# Editing a nanobody against a Clostridium DUF1657 protein

The target was the DUF1657 domain-containing protein from Clostridium.

Target sequence: MNCYEAMKRMLEIDSKMLELGKLLANAKTVDDKARYEASIDTLELEFIKLKHQLQFTELNTNNPLNL

Starting nanobody, numbered sequentially: QVQLVETGGGLVQPGGSLRLSCTASGFTLSGYDSRWVRQAPGKGLEWLSGISAGDGSTTYADSVKGRFTISRDNAKNTLYLQMNSLQPDDTAVYFCAARPPVTPENPNPRDLRSYWGQGTQVTVSS

The predicted pose of the binder on its target:
């Protein structure tokens, strides 16, 4: 996955987490709260993985031309 | 440096008990909504129990209600999960997590980011 694709997915994750955060804040049952928190947690772990990949990619951009 | 560290996992026989610990450093755990989740082999995350910032109100998933107890020791900056009556289906990696509280006044917080531990393996088998 390249930097553009990783950043685009991270923005998508942020949007999904905001929507789930609204659902969590208004959850009426323990089951709904648990389901929304599990979904948020899954997305957050993916976000952290993508952030780490971007940090690693920046360190590897010092030789963009293979001469 | 912010860190959560889970301990207390291991091998236990069906019907047995374990107590998991999660010690926070670099931040005050009681200011955060904290929770335990688990991931069984080949499955997604399952939320188990939460304890709220401040007053320490607790909630439980139906699958663990009556068997598991969440608690927090503010003096030790440590979250606990007491697990009783363990069965093979409880086999998983157990994680603790903490995030800033969500409030009704701000139901769309940008602060849904959590601190996560690395997990501790619990195995229930004869």
């Amino acid at each position: 996955m390249n930097c553009y694709e990783a950043m685009k997915r991270m923005l998508e994750i942020d949007s999904k987490m905001l929507e789930l955060g609204k659902l969590l804040a208004n959850a009426k049952t323990v089951d709904d709260k648990a389901r929304y928190e599990a979904s948020i947690d899954t997305l957050e772990l993916e976000f952290i993985k993508l952030k780490h990949q971007l940090q690693f990619t920046e360190l590897n951009t010092n030789n963009p031309l293979n001469l | 440096q912010v860190q959560l560290v889970e301990t207390g996992g291991g091998l236990v026989q069906p019907g047995g008990s374990l107590r998991l610990s999660c010690t926070a450093s670099g931040f005050t755990l009681s200011g955060y909504d904290s929770r335990w989740v688990r991931q069984a082999p080949g499955k997604g995350l399952e939320w188990l129990s939460g304890i709220s910032a401040g007053d320490g109100s607790t909630t439980y998933a139906d699958s663990v209600k009556g068997r598991f107890t969440i608690s927090r020791d503010n003096a030790k900056n440590t979250l606990y999960l007491q697990m009783n009556s363990l069965q093979p289906d409880d086999t998983a990696v157990y994680f603790c997590a903490a995030r800033p509280p969500v409030t009704p006044e701000n139901p769309n917080p940008r602060d849904l980011r959590s601190y996560w531990g690395q997990g501790t393996q619990v195995t229930v088998s004869s």

All structures and effects on binding were computed, and none was checked by experiment.

## Step 1: D33T/N108I

The edits replaced binder D33 in CDR1 and N108 in CDR3, whose contacts were unknown because the starting nanobody could not be placed reliably. The modelled interaction got much stronger, and this variant became the parent. T33 hydrogen-bonded to target E37, while I108 only grazed target L18. Removing a negative charge beside a glutamate probably helped, though the edits were not tested separately.

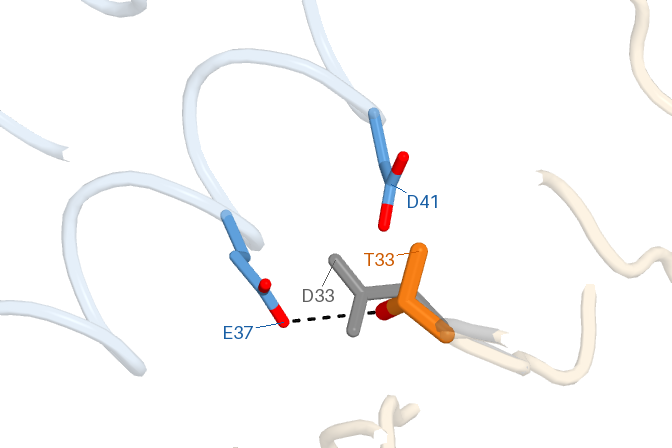
D33T near target E37 and D41, with the old binder overlaid on the new pose (old side chain gray, new orange, target residues blue). Here and below, any dashes link polar atoms that lie close in one sampled model; the text counts only contacts that most of the models share.

## Step 2: T33D/R110I

Binder T33 had bonded to target E37, and R110 in CDR3 had rested against target M17. Replacing both was predicted to destabilize the complex greatly, so the parent stayed. D33 sat close to the like-charged E37, and I110 only brushed target D14. The binder shifted, losing framework contacts with target L45 and I48. Charge repulsion plausibly contributed.

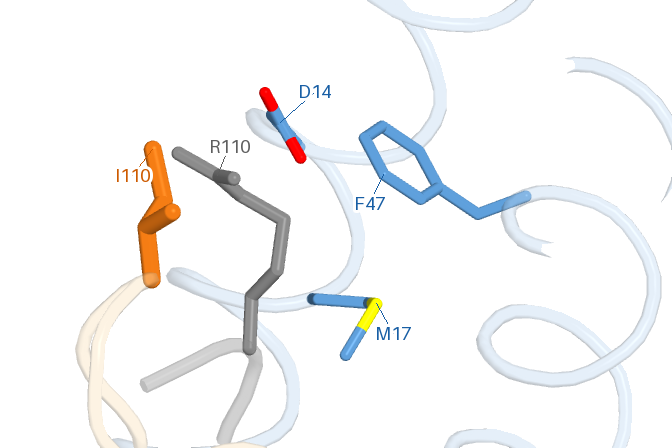
R110I with target D14, M17 and F47.

## Step 3: T33D/S52G

Binder T33 and S52, the latter in CDR2, had both hydrogen-bonded to target E37. The variant was predicted to bind far more weakly and was dropped. It had no dependable binding mode, perhaps because E37 lost its hydroxyl partners and again faced a carboxylate.

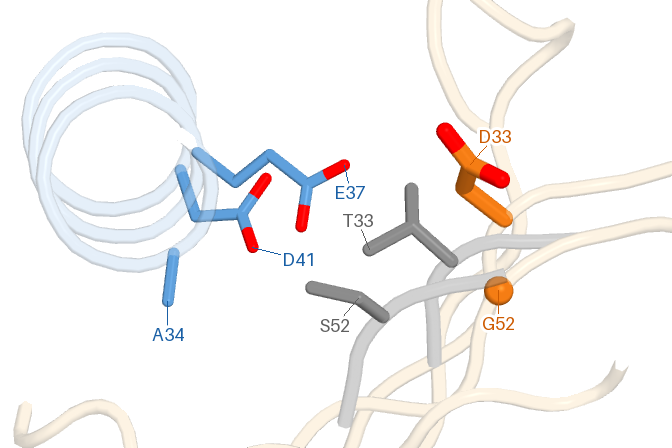
T33D/S52G with target A34, E37 and D41.

## Step 4: T58I

Binder T58 in CDR2 had made no lasting contact with the target. With isoleucine there, the modelled interaction got weaker, and threonine was kept. I58 made no consistent contact either, so the interface offered no explanation.

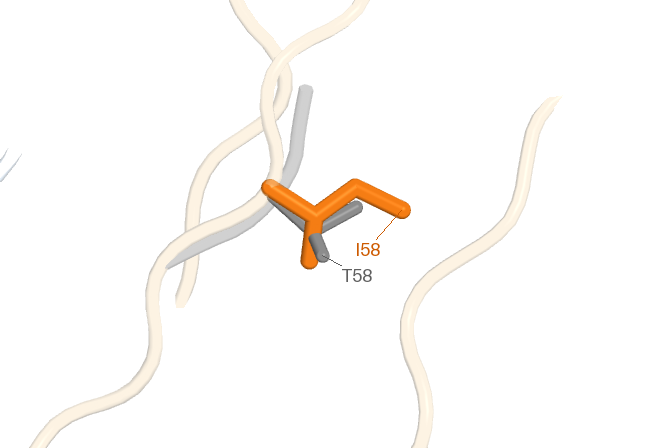
T58I, with the old binder overlaid on the new pose and no target residue close enough to draw.

## Step 5: R99I/R110F

In the parent's CDR3, R99 had formed a salt bridge with target D41, and R110 had leaned on target M17. Predicted binding was much weaker, and neither edit was kept. The variant could not be placed with confidence. Losing a positive charge beside an acidic surface was a likely cause, although R110F may have contributed.

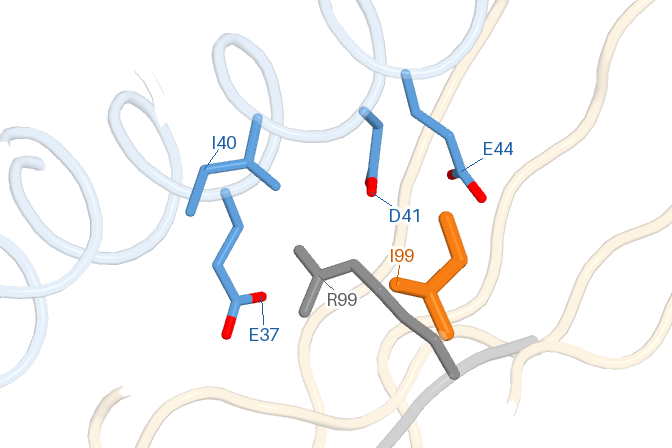
R99I overlaid on the parent's pose, with target E37, I40, D41 and E44.

## Step 6: R35A/P107G

Binder R35 in CDR1 had made salt bridges with target D41 and E44, while P107 in CDR3 had skimmed target G21. The pair was predicted to destabilize the complex severely and was discarded. No reliable pose emerged. Alanine cannot pair with acids and glycine tends to loosen loops, so either edit could have been responsible.

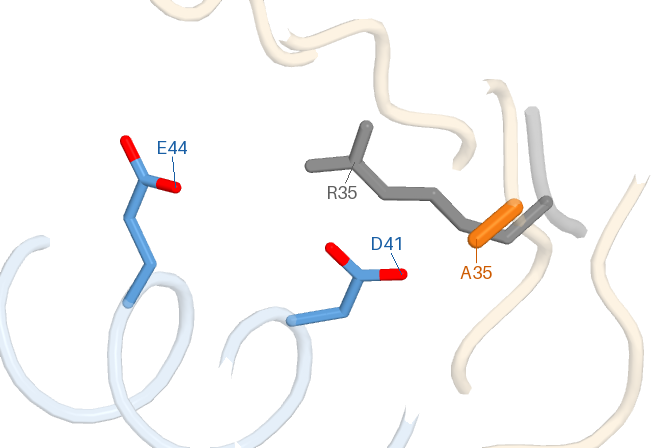
R35A with target D41 and E44.

## Step 7: R113K

Binder R113 in CDR3 had no regular partner on the target. The lysine variant was predicted to bind more tightly and became the parent. K113 also lacked a partner, but target E37 gained a salt bridge with binder R99 and lost its hydrogen bond to binder S52. The benefit was presumably indirect, perhaps through the loop's shape.

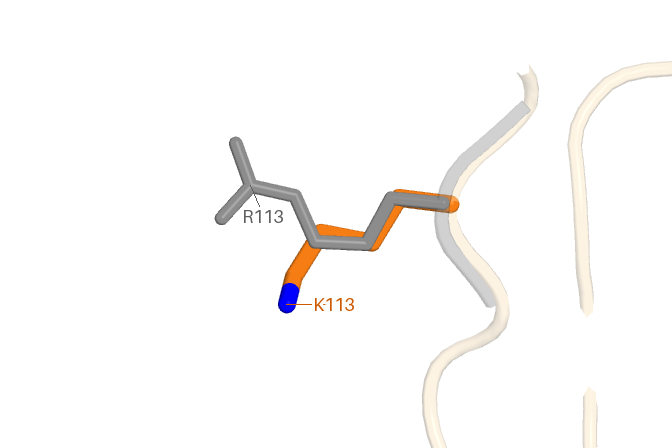
R113K, with no target residue near enough to show.

## Step 8: T58I

Binder T58 still had no persistent target contact in the new parent. The edit weakened the modelled interaction and was set aside. I58 did not engage the target. Elsewhere, target E37 exchanged binder R99 for T33 and S52, and binder R110 came off target M17, which suggested an indirect effect.

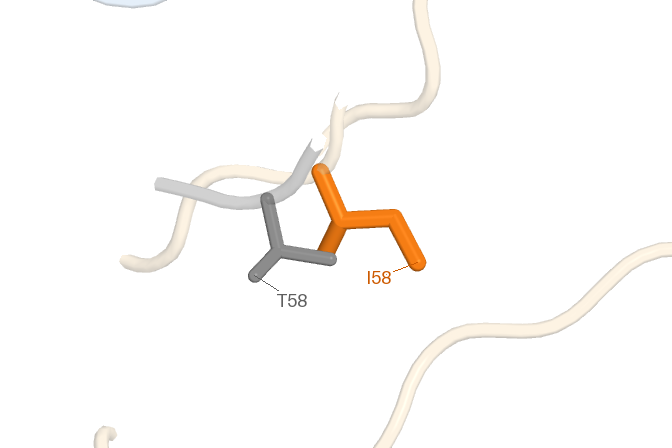
T58I, with no target residue within drawing range.

## Step 9: R99Y/R110V

Binder R99 had paired with target E37 and D41 and bonded to the E37 backbone. Binder R110 had lain against target D14, M17 and F47, forming a salt bridge with D14. The modelled interaction got much weaker, leaving the parent in place. The nanobody adopted another pose, with Y99 against target E12 and S15 and V110 unengaged. The lost charge pairs may have helped set its orientation.

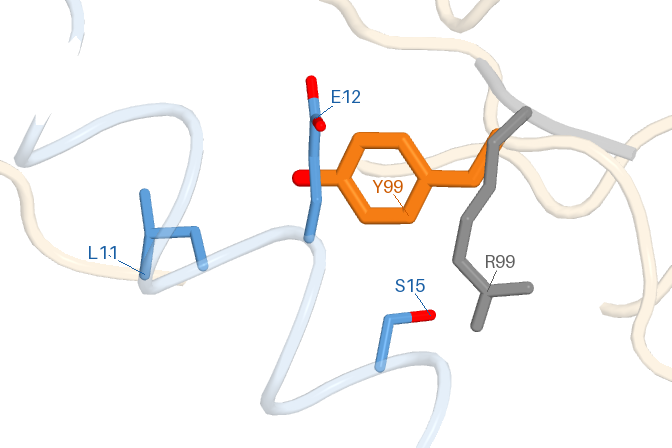
R99Y with target L11, E12 and S15, the old binder overlaid on the new pose.

## Step 10: S57W/R99I

Binder S57 in CDR2 had lightly touched target V30 and A34, while R99 had held target E37 and D41. This variant was predicted to bind more weakly and was not kept. It also sat differently, with W57 on target K22 and I99 on target E12. Losing the arginine anchor, adding a bulky ring, or both could have moved it.

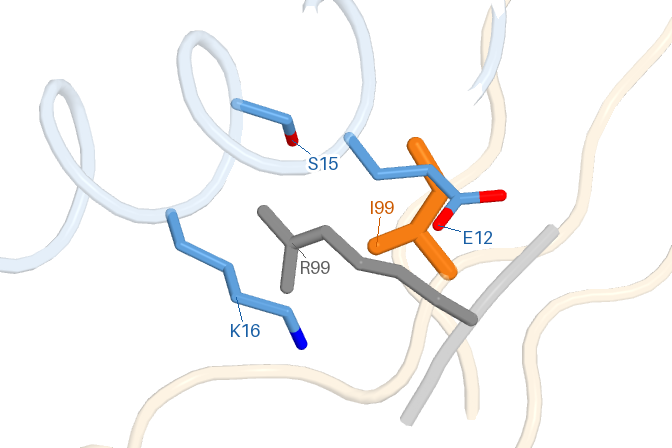
R99I with target E12, S15 and K16, the old binder overlaid on the new pose.

## Step 11: S52W/R99D

Binder S52 had just reached target A34, and R99 had bridged target E37 and D41. A large predicted destabilization of the complex ruled the pair out. No trustworthy pose remained. Aspartate would probably repel the target's acids, and tryptophan may not have fitted where serine did.

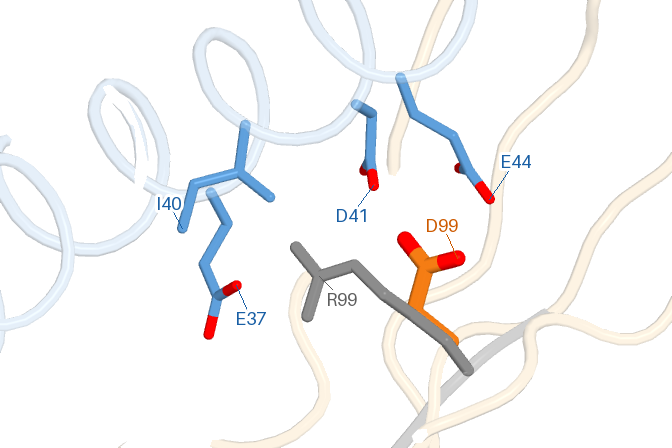
R99D overlaid on the parent's pose, with target E37, I40, D41 and E44.

## Step 12: R110L

Binder R110 had covered target D14, M17 and F47, pairing its charge with D14. With leucine, the nanobody was predicted to bind much more weakly, so the parent stood. L110 retained only the packing against D14. The pose shifted, and binder P109 left target M17 and I40 as binder I108 moved onto I40. In this background, the loop apparently could not stay seated.

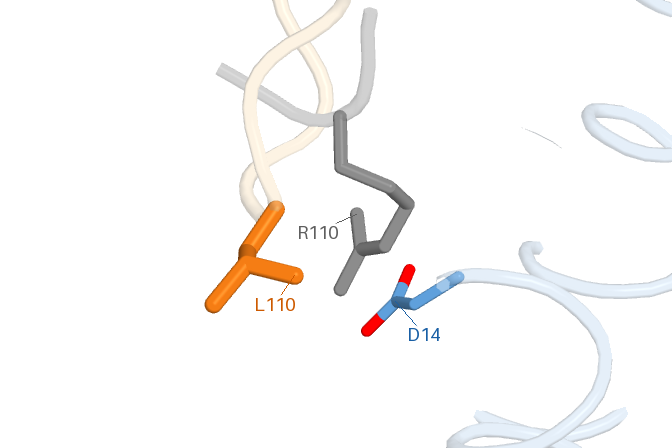
R110L with target D14, the old binder overlaid on the new pose.

## Step 13: I108N/R110L

Binder I108 had lacked a stable contact, while R110 had lain across target D14, M17 and F47. Together the edits were predicted to stabilize the complex, giving a new parent. The restored N108 hydrogen-bonded to D14 and nestled against target M17 and L18, and L110 covered D14, M17 and F47. Binder W47 also gained contact with target D41.

Only position 108 distinguished this variant from that of step 12, so asparagine made the difference when leucine occupied 110. Its hydrogen bond may have held the loop where leucine could reach the hydrophobic patch.

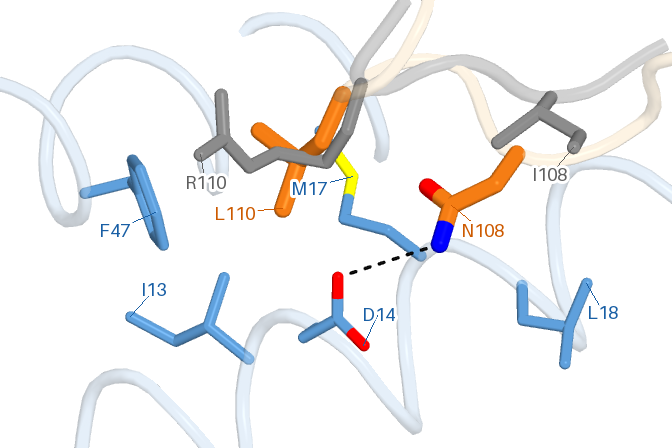
I108N/R110L with target I13, D14, M17, L18 and F47.

## Step 14: A53K/N108K

Binder A53 in CDR2 had bonded through its backbone to target K33, and N108 had engaged target D14, M17 and L18. The modelled interaction weakened, and both lysines were rejected. K108 formed a salt bridge with D14 and kept L18 but lost M17. K53 found no partner, and binder D55 lost target V30 and K33. Repulsion between K53 and target K33 may have outweighed the new charge pair.

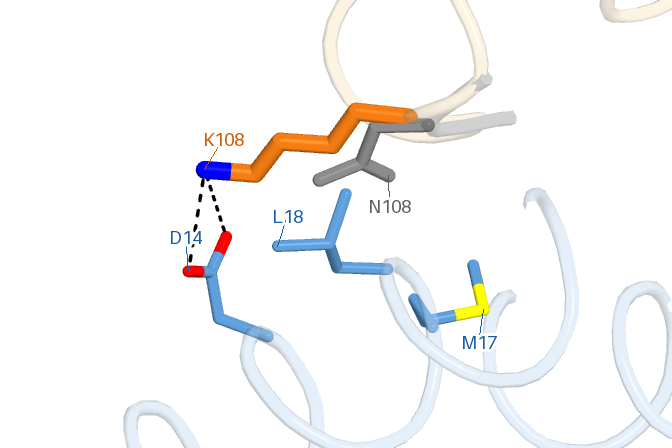
N108K with target D14, M17 and L18.

## Step 15: T58I

In this parent too, binder T58 had no sustained target contact. Isoleucine was predicted to destabilize the complex and was not adopted. I58 remained unengaged, while binder W47 lost its hydrogen bond to target D41 and binder D55 left target V30. Target E37 gained partners, however, so the cause was unclear.

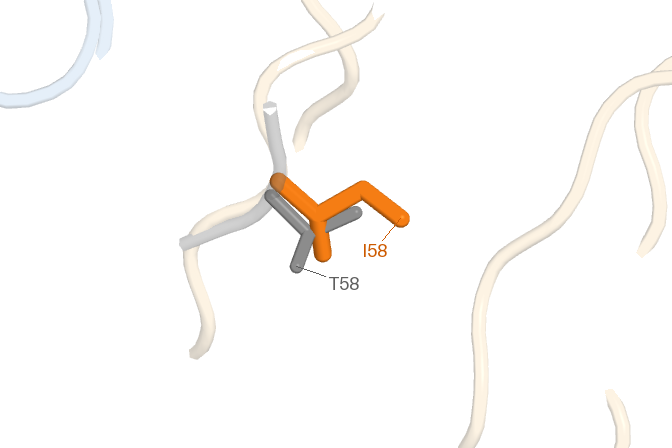
T58I, with no target residue close enough to appear.

## Step 16: T58I/E105D

Neither binder T58 nor E105 in CDR3 had touched the target consistently. The variant was predicted to bind more weakly, and the parent was retained. Neither new residue made a lasting contact, and binder D55 again left target V30. The result resembled T58I alone and revealed little about E105D.

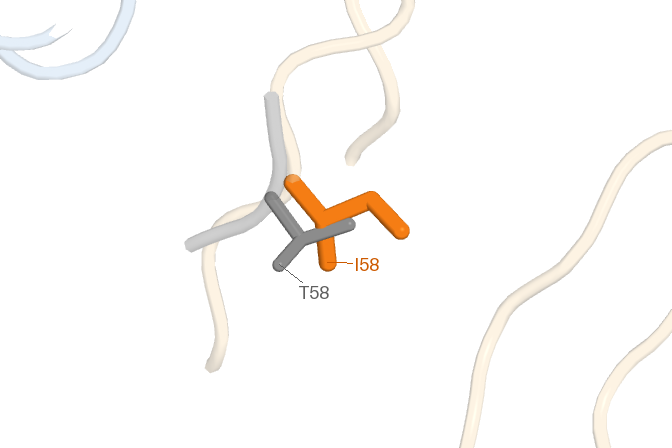
The T58I edit, with no target residue near enough to draw.

## Step 17: N108Y

Binder N108 had hydrogen-bonded to target D14 while resting on target M17 and L18. Tyrosine made the modelled interaction much weaker, so asparagine stayed. Y108 still bonded to D14 and touched L18, but lost M17. Farther away, binder W47 and A53 lost target D41 and K33, respectively. The large ring probably disturbed how the nanobody sat.

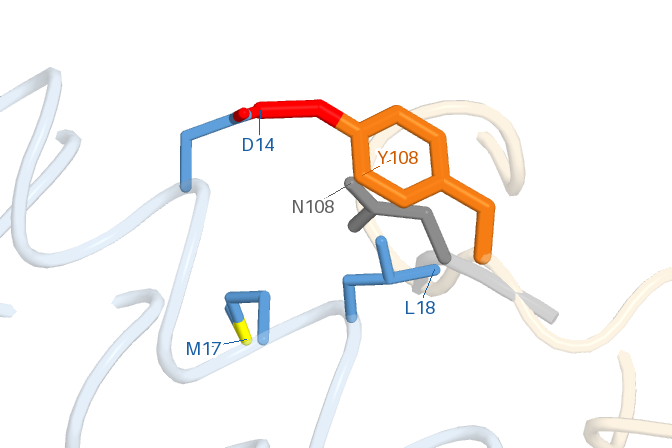
N108Y with target D14, M17 and L18.

## Step 18: R99N

Binder R99 had formed salt bridges with target D41 and E44. Predicted binding became far weaker, and the edit was dropped. N99 managed only a hydrogen bond to E44. This edit isolated position 99 and suggested that arginine's charge and reach mattered, consistent with the earlier isoleucine, tyrosine and aspartate variants.

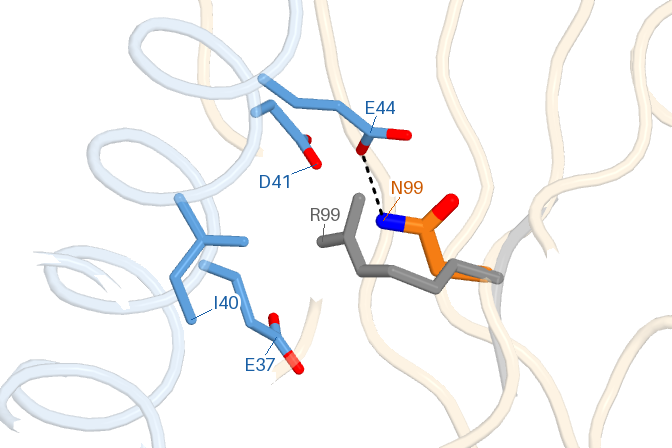
R99N with target E37, I40, D41 and E44.

## What the predictions favored

The best design came from step 13 and carried D33T/R110L/R113K relative to the start. It was predicted to bind much more tightly than the starting nanobody, with moderate confidence in its interface.

Final sequence: QVQLVETGGGLVQPGGSLRLSCTASGFTLSGYTSRWVRQAPGKGLEWLSGISAGDGSTTYADSVKGRFTISRDNAKNTLYLQMNSLQPDDTAVYFCAARPPVTPENPNPLDLKSYWGQGTQVTVSS

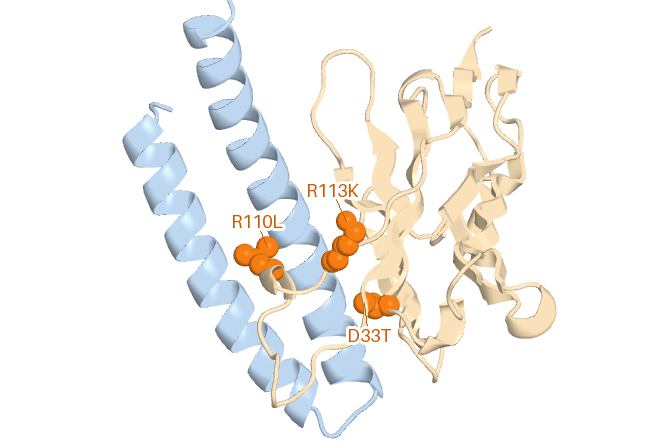
The final complex, with the target pale blue, the binder pale orange and side chains differing from the start as orange spheres.

The predictions favored positive and polar groups facing the target's acidic stripe of E37, D41 and E44. Binder R35 and R99 paired with D41 and E44, while the small hydroxyl side chains of S52 and S114 bonded to E37 and E44, respectively. Neutral threonine appeared to suit binder position 33.

Around target D14, M17, L18 and F47, the models preferred a compact amide at binder 108 together with leucine at 110, alongside P107 and P109. The binder's hydrophobic framework residues V37, L45 and W116 covered target L45, with W116 also reaching I48, and binder W47 lay on target A38 and D41. Binder A53 and D55 held target K33. Without steady contacts, lysine was favored over arginine at binder 113, and threonine over isoleucine at 58.

On the binder, the predictions argued against replacing R99, placing tyrosine at 108, or combining I108 with L110. On the less direct evidence of paired edits, they also disfavored an acid at 33 and the loss of R35.